# Designing a minibinder against the epoxyqueuosine reductase QueH

The target was QueH from a Chloroflexota bacterium, an enzyme of the family that completes the modified tRNA nucleoside queuosine. The sequence used may represent one domain of the protein.

Target sequence: MSTATLLRQTGQRLLLHICCGPCATYSVQRLREVGFDLTGYWHNPNIHPFSEHERRRESLLAFAQAVALPVIESEGYEVVEFLRGVAGRERRGERCAICYELRLAATARAARAGGYDAISTTLLISPYQDQALIRAIGERVAAEAGVEFYFENLRRGWAERGRLARQYDLYQQRYCGCLYSEWEALSPAARAANREARP

The site was a surface of helices and loops, rich in arginine and interspersed with aromatic residues. The binder was an acidic, 89-residue minibinder that approached it with its second and third helices.

Starting design: QRELSEEEREELEEEIEEMFEFFLERNDFMSFEDFDEFIDFLEEYFRERHGGDDDEEEFYDIFEFVTEVAADLFYQYIQRLDEEDEQQQ

All structures were modeled, so every effect on binding is a prediction rather than a measurement. Each trial introduced mutations into the best design so far, the incumbent, and was judged against it. Mutated positions always belong to the binder.

## Trial 1. Y75M

In helix 3, Y75 lay against target Q129, D130 and R155 and made a hydrogen bond to D130. Carrying Y75M, the binder was predicted to bind far worse than the incumbent.

The variant had no reliable docked position. Methionine lacks a hydroxyl and may have been a poor partner for this polar patch. The starting design was retained.

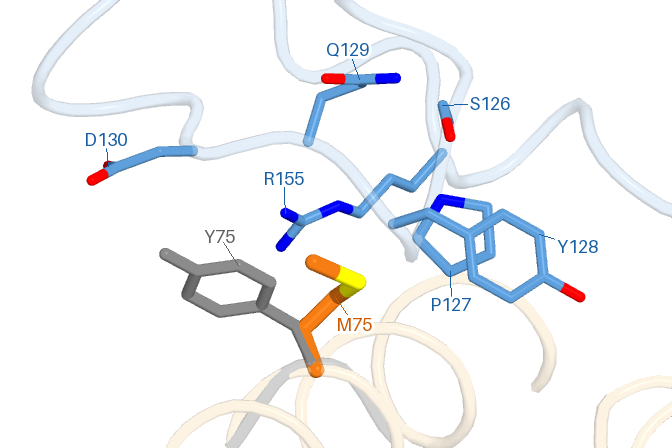
Y75M is overlaid on the incumbent's pose near target Q129, D130 and R155, with the old side chain gray, the new one orange and target residues blue. In every panel, a dashed line is a polar contact in that particular model; the text counts only contacts that most of the models share.

## Trial 2. M30R/T67V

The loop residue M30 had no persistent target contact, while T67 in helix 3 rested on target R156 and W158. With M30R/T67V, predicted affinity fell sharply.

No convincing complex emerged, and both mutations were dropped. An added arginine might have been repelled by the basic site, but its effect could not be separated from that of the valine.

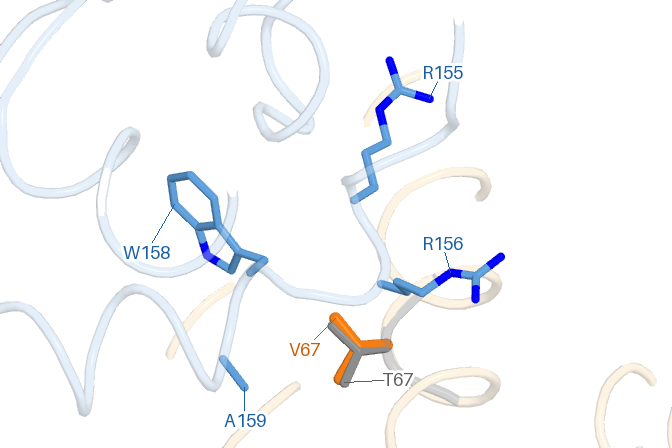
T67V is overlaid on the incumbent's pose beside target R156 and W158.

## Trial 3. F32Y/T67V

F32 in helix 2 packed against target Y128, and T67 against target R156 and W158. For the F32Y/T67V variant, computed affinity declined.

The binding mode became uncertain, and the pair was rejected. Both changes were conservative, one adding a hydroxyl and the other exchanging a hydroxyl for a methyl, and the contacts did not explain the loss.

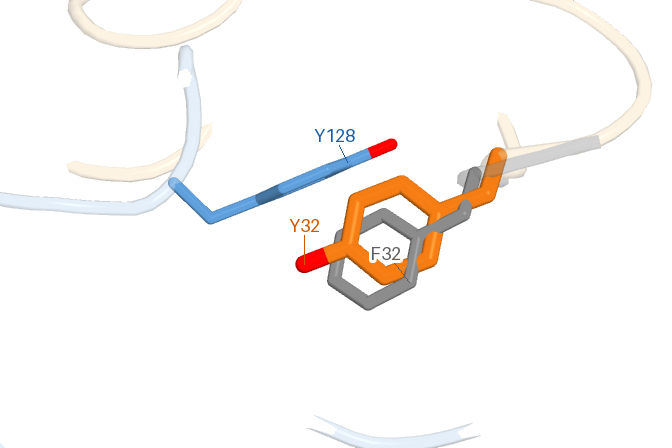
F32Y is overlaid on the incumbent's pose next to target Y128.

## Trial 4. F41L

F41 belonged to helix 2 and made no lasting contact with the target. The predicted effect of F41L was no real difference in affinity.

Leucine also stayed clear of the target, so exchanging one hydrophobic residue for another probably left the interface undisturbed. The incumbent stood.

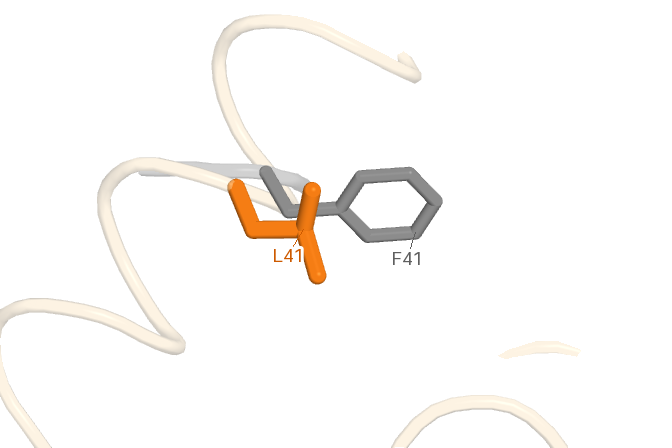
F41L is shown with no target residue near enough to be drawn.

## Trial 5. E86R

Near the end of helix 3, E86 formed a salt bridge with target R91. E86R was judged a likely improvement, and the variant became the incumbent.

The new arginine packed against target R91. The contacts did not account for a gain on giving up a salt bridge, although exposed ion pairs often contribute little and arginine side chains can stack despite their like charges.

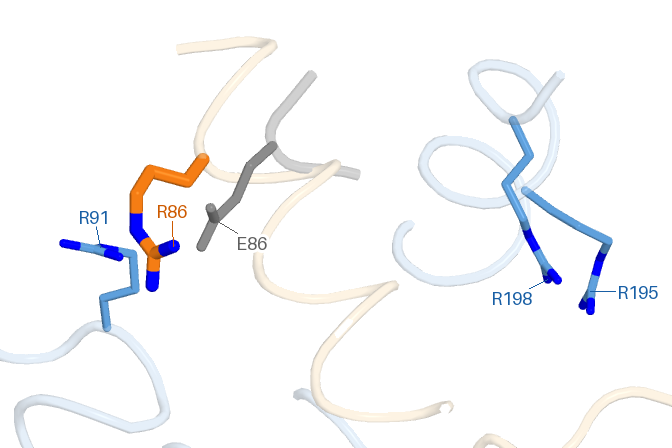
E86R is shown with target R91, R195 and R198.

## Trial 6. E64S/E68N/E84Q/R86K

All four positions lay in helix 3. E64 touched target R156, and E68 touched target N153 and formed a salt bridge with R156. E84 had no regular partner, and R86 leaned on target R91. Together, E64S/E68N/E84Q/R86K greatly diminished predicted binding.

The variant could not be docked with confidence and was discarded. Removing three carboxylates, two beside target R156, plausibly weakened attraction to the basic surface, though no single mutation could be blamed.

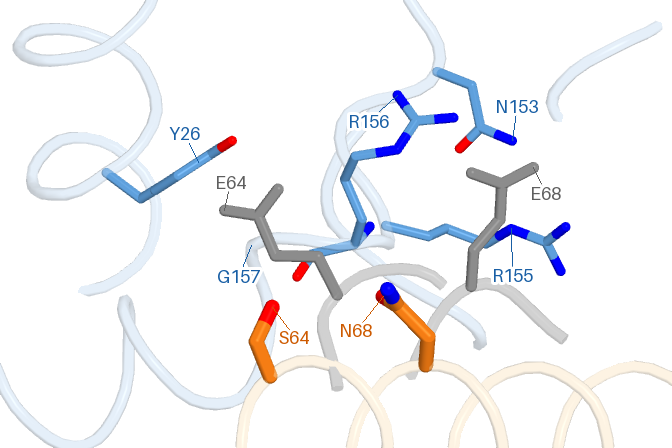
E64S and E68N are shown near target Y26, N153 and R156.

## Trial 7. Y75M

In the incumbent containing R86, Y75 contacted target P127, Y128, Q129, D130 and R155, still hydrogen bonding to D130. Carrying Y75M, this binder was expected to bind much more weakly.

As in trial 1, no dependable pose was found and the mutation was rejected. The repetition supported the inference that a nonpolar, flexible side chain suited this position poorly.

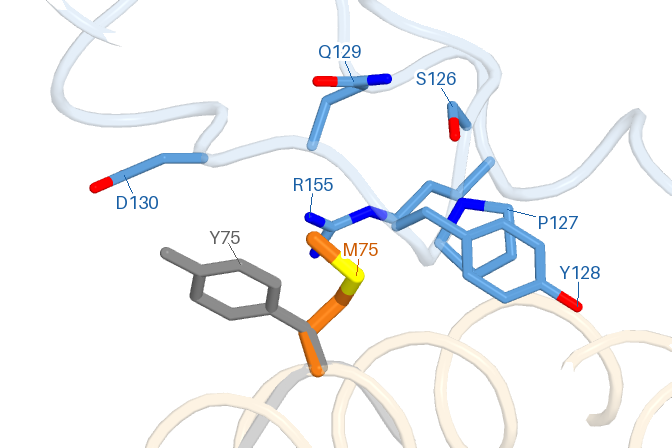
Y75M is overlaid on the incumbent's pose beside target residues S126 to D130 and R155.

## Trial 8. T67G

T67 sat against target R156 and W158. With T67G, modeled affinity dropped steeply.

The binder no longer had a well-defined placement, and threonine was kept. Glycine offers no side chain for packing and tends to destabilize helices, and either property could have caused the loss.

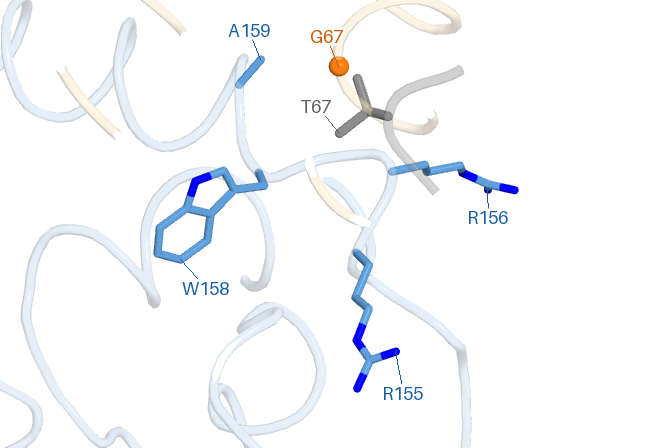
T67G is shown beside target R156 and W158.

## Trial 9. D82W

D82 in helix 3 made a salt bridge with target R92. For the D82W variant, predicted affinity stayed about level.

Tryptophan packed against target R92, the binder shifted, and its E64 gained a hydrogen bond to target Y26. These contacts may have offset the lost ion pair. Without a clear advantage, the mutation was not adopted.

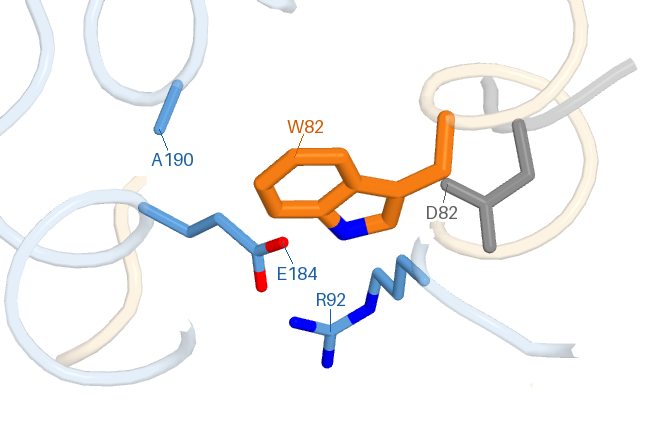
D82W is shown with target R92, E184 and A190.

## Trial 10. L81W

L81 in helix 3 only grazed target R198. The forecast for L81W was a loss in affinity.

Tryptophan found no stable partner, and binder Y75 lost its packing against target Y128. The larger side chain may have disturbed the seating of the helix while adding no useful contact. Leucine remained.

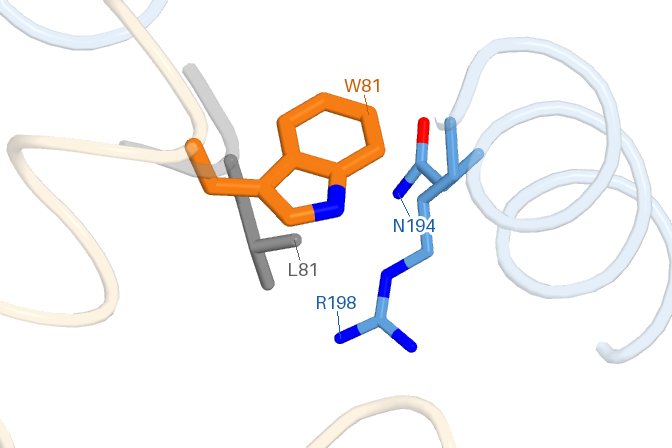
L81W is shown near target N194 and R198.

## Trial 11. F35A/E68D

F35 in helix 2 packed against target P127 and W158. E68 contacted target N153 and was paired with R156 by a salt bridge. F35A/E68D was predicted to be a major setback.

The model gave no trustworthy complex, and neither change was kept. Alanine removed a large hydrophobic surface, while aspartate kept the charge but shortened its reach. Either or both may have been responsible.

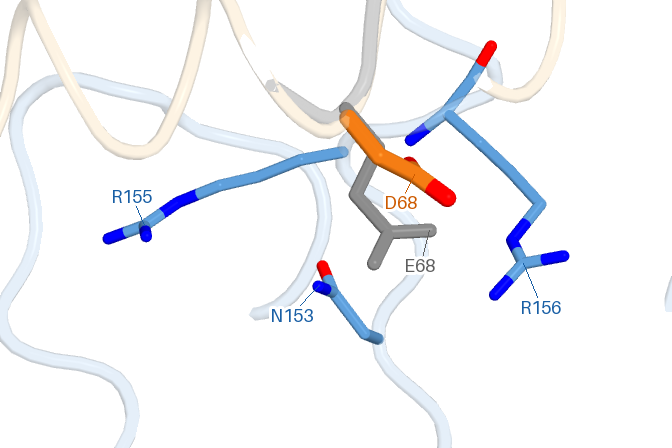
E68D is overlaid on the incumbent's pose near target N153, R155 and R156.

## Trial 12. A71T

A71 in helix 3 nestled against target P127 and R155. A71T severely reduced computed binding.

The variant lacked a credible pose, so alanine was retained. Where a helix lies close to its partner, a methyl group may be all that fits, and the branched threonine probably crowded this contact.

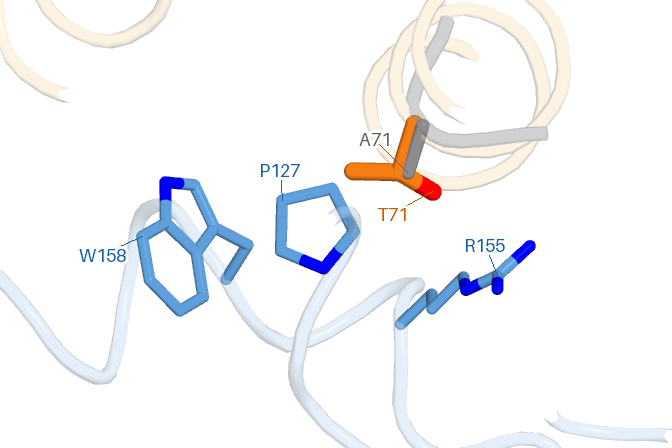
A71T is shown among target P127, R155 and W158.

## Trial 13. Y60G/F63Y

In helix 3, Y60 brushed target R163 and F63 rested on target A159. Carrying Y60G/F63Y, the binder was predicted to bind far worse.

Its position on the target became uncertain, and the pair was discarded. Glycine may have loosened the helix, or the added hydroxyl may have been unwelcome in a nonpolar contact. The trial could not distinguish these possibilities.

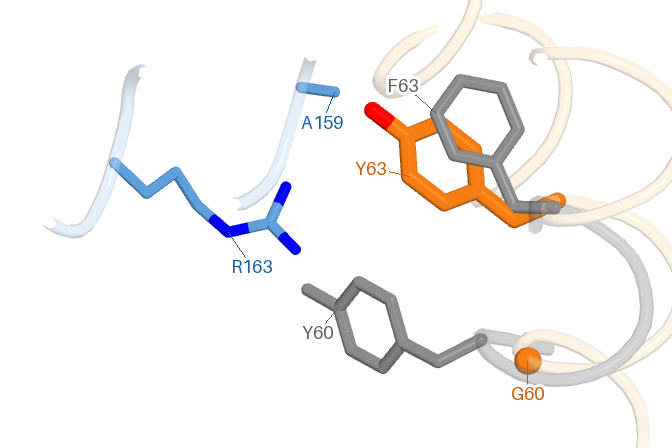
Y60G and F63Y are shown with target A159 and R163.

## Trial 14. D72E

D72 in helix 3 formed a salt bridge with target R155. With D72E, expected affinity stayed roughly where it was.

Glutamate preserved the salt bridge, suggesting that the flexible arginine could accommodate either length of acidic side chain. The incumbent kept its aspartate.

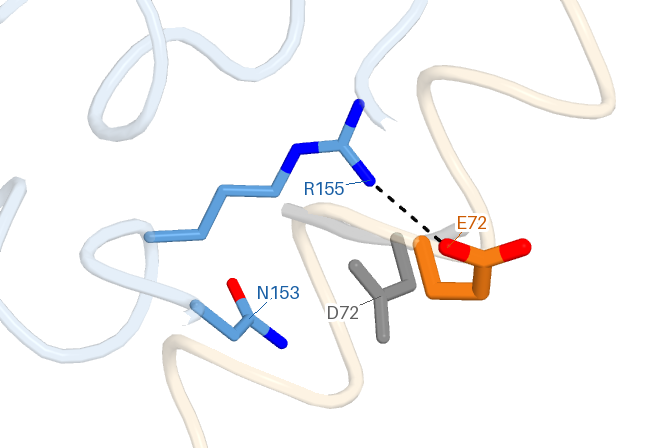
D72E is shown near target N153 and R155.

## Trial 15. E44R/F74L

E44 in helix 2 had no consistent target contact, while F74 in helix 3 packed against target P127 and Y128. For the E44R/F74L variant, predicted affinity rose, making it the new incumbent.

R44 stayed off the target, and L74 retained the partners of phenylalanine. A backbone hydrogen bond to target Y128 passed from binder F32 to F29, S31 gained contact with target A185, and F32 reached target Q173. Meanwhile, binder E68 lost its salt bridge to target R156, and Y75 its packing on target Y128. The smaller leucine may have allowed a better overall fit, but neither mutation was tested alone.

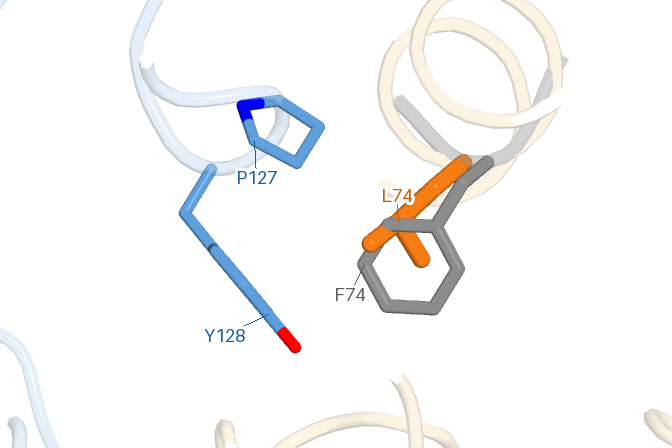
F74L is shown against target P127 and Y128.

## Trial 16. F32Y/E37N/D40E/Y75S

F32 now contacted target Y128, W158, Q173, R174 and Y175, with a hydrogen bond between its backbone and that of R174. E37 and D40 in helix 2 had no steady partners. Y75 lay against target Q129, D130 and R155, hydrogen bonding to D130. The prediction for F32Y/E37N/D40E/Y75S was a gain in affinity, and all four mutations were carried forward.

Y32 kept its packing except with target Q173 but lost the backbone bond, and N37 and E40 remained out of contact. S75 made a hydrogen bond to target R155. Elsewhere, binder D28 gained a salt bridge with target R191, while S31 lost its packing on target A185.

No single mutation could claim the gain. However, serine was accommodated where methionine had not been, suggesting that a hydroxyl mattered more than bulk at position 75, at least in this background.

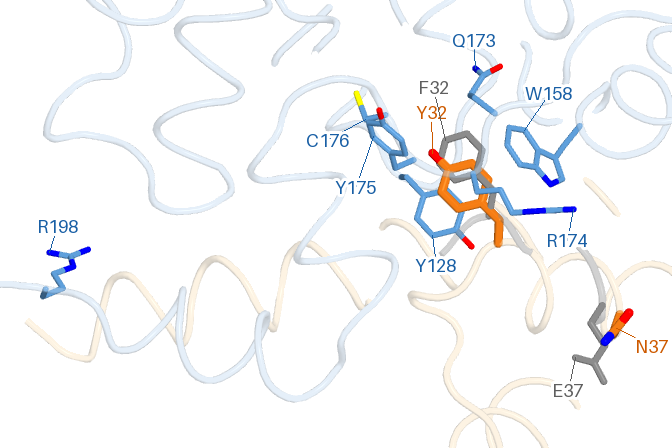
F32Y and E37N are shown with target residues including Y128, W158, R174 and Y175.

## Trial 17. T67V

T67 still packed against target R156 and W158. Taken alone, T67V was predicted to make little difference and was not adopted.

Valine kept the same partners. Together with the glycine result, this suggested that a small branched side chain mattered more than the hydroxyl. The losses in trials 2 and 3 may therefore have depended on the accompanying mutations or on the earlier background.

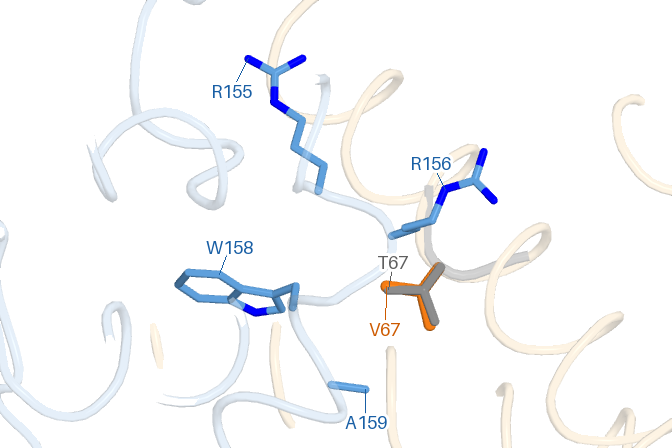
T67V is shown beside target R156 and W158.

## Trial 18. S31Q/Y32L

The loop residue S31 lightly touched target Y128 and A185, while Y32 packed against target Y128, W158, R174 and Y175. S31Q/Y32L diminished predicted binding, and the incumbent was retained.

Q31 gained a hydrogen bond to the backbone of target A185, but L32 reached only target Y128 and W158. Losing the ring's contacts with target R174 and Y175 probably outweighed the new bond, although the two changes were not separated.

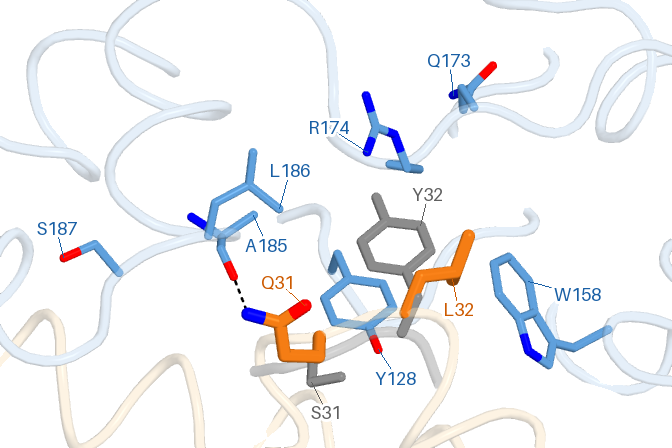
S31Q and Y32L are shown with target residues including Y128, W158, R174 and A185.

## The final design

The best design came from trial 16 and differed from the start by F32Y/E37N/D40E/E44R/F74L/Y75S/E86R. It was predicted to bind far better than the starting design, with a confidently modeled interface.

Final sequence: QRELSEEEREELEEEIEEMFEFFLERNDFMSYEDFDNFIEFLERYFRERHGGDDDEEEFYDIFEFVTEVAADLLSQYIQRLDEEDRQQQ

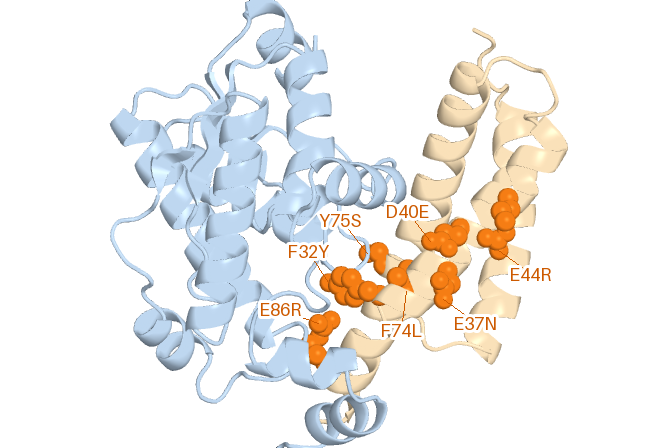
The final complex is shown with the target pale blue, the binder pale orange and the side chains that differ from the start as orange spheres.

## What the target wants from a binder

The predictions favored a largely hydrophobic center against target P127, Y128, W158 and A159. On the binder, this meant an aromatic ring at 32 that also reached target R174 and Y175, phenylalanines at 35 and 63, and leucine at 74, supported by I39 and I78. Evidence for the choices at 32, 35, 63 and 74 came only from combined mutations. Single mutations pointed to a small branched residue, threonine or valine, at 67, and to alanine at 71.

Around that center, the models favored acidic residues facing the target's arginines. Binder D28 paired with target R191, D36 with R161, E43 with R163, D72 with R155, D82 with R92 and D85 with R195, while binder E64 and E68 lay against target R156. Either acid served at 72, and position 75 appeared to need a hydrogen-bonding group. Not every salt bridge was essential, since tryptophan was tolerated at 82 and arginine was preferred to glutamate at 86.

The predictions argued against glycine at 67, threonine at 71, methionine at 75 and tryptophan at 81. With less certainty about the individual causes, they also discouraged removing the rings at 32 and 35 or stripping the acids beside target R156.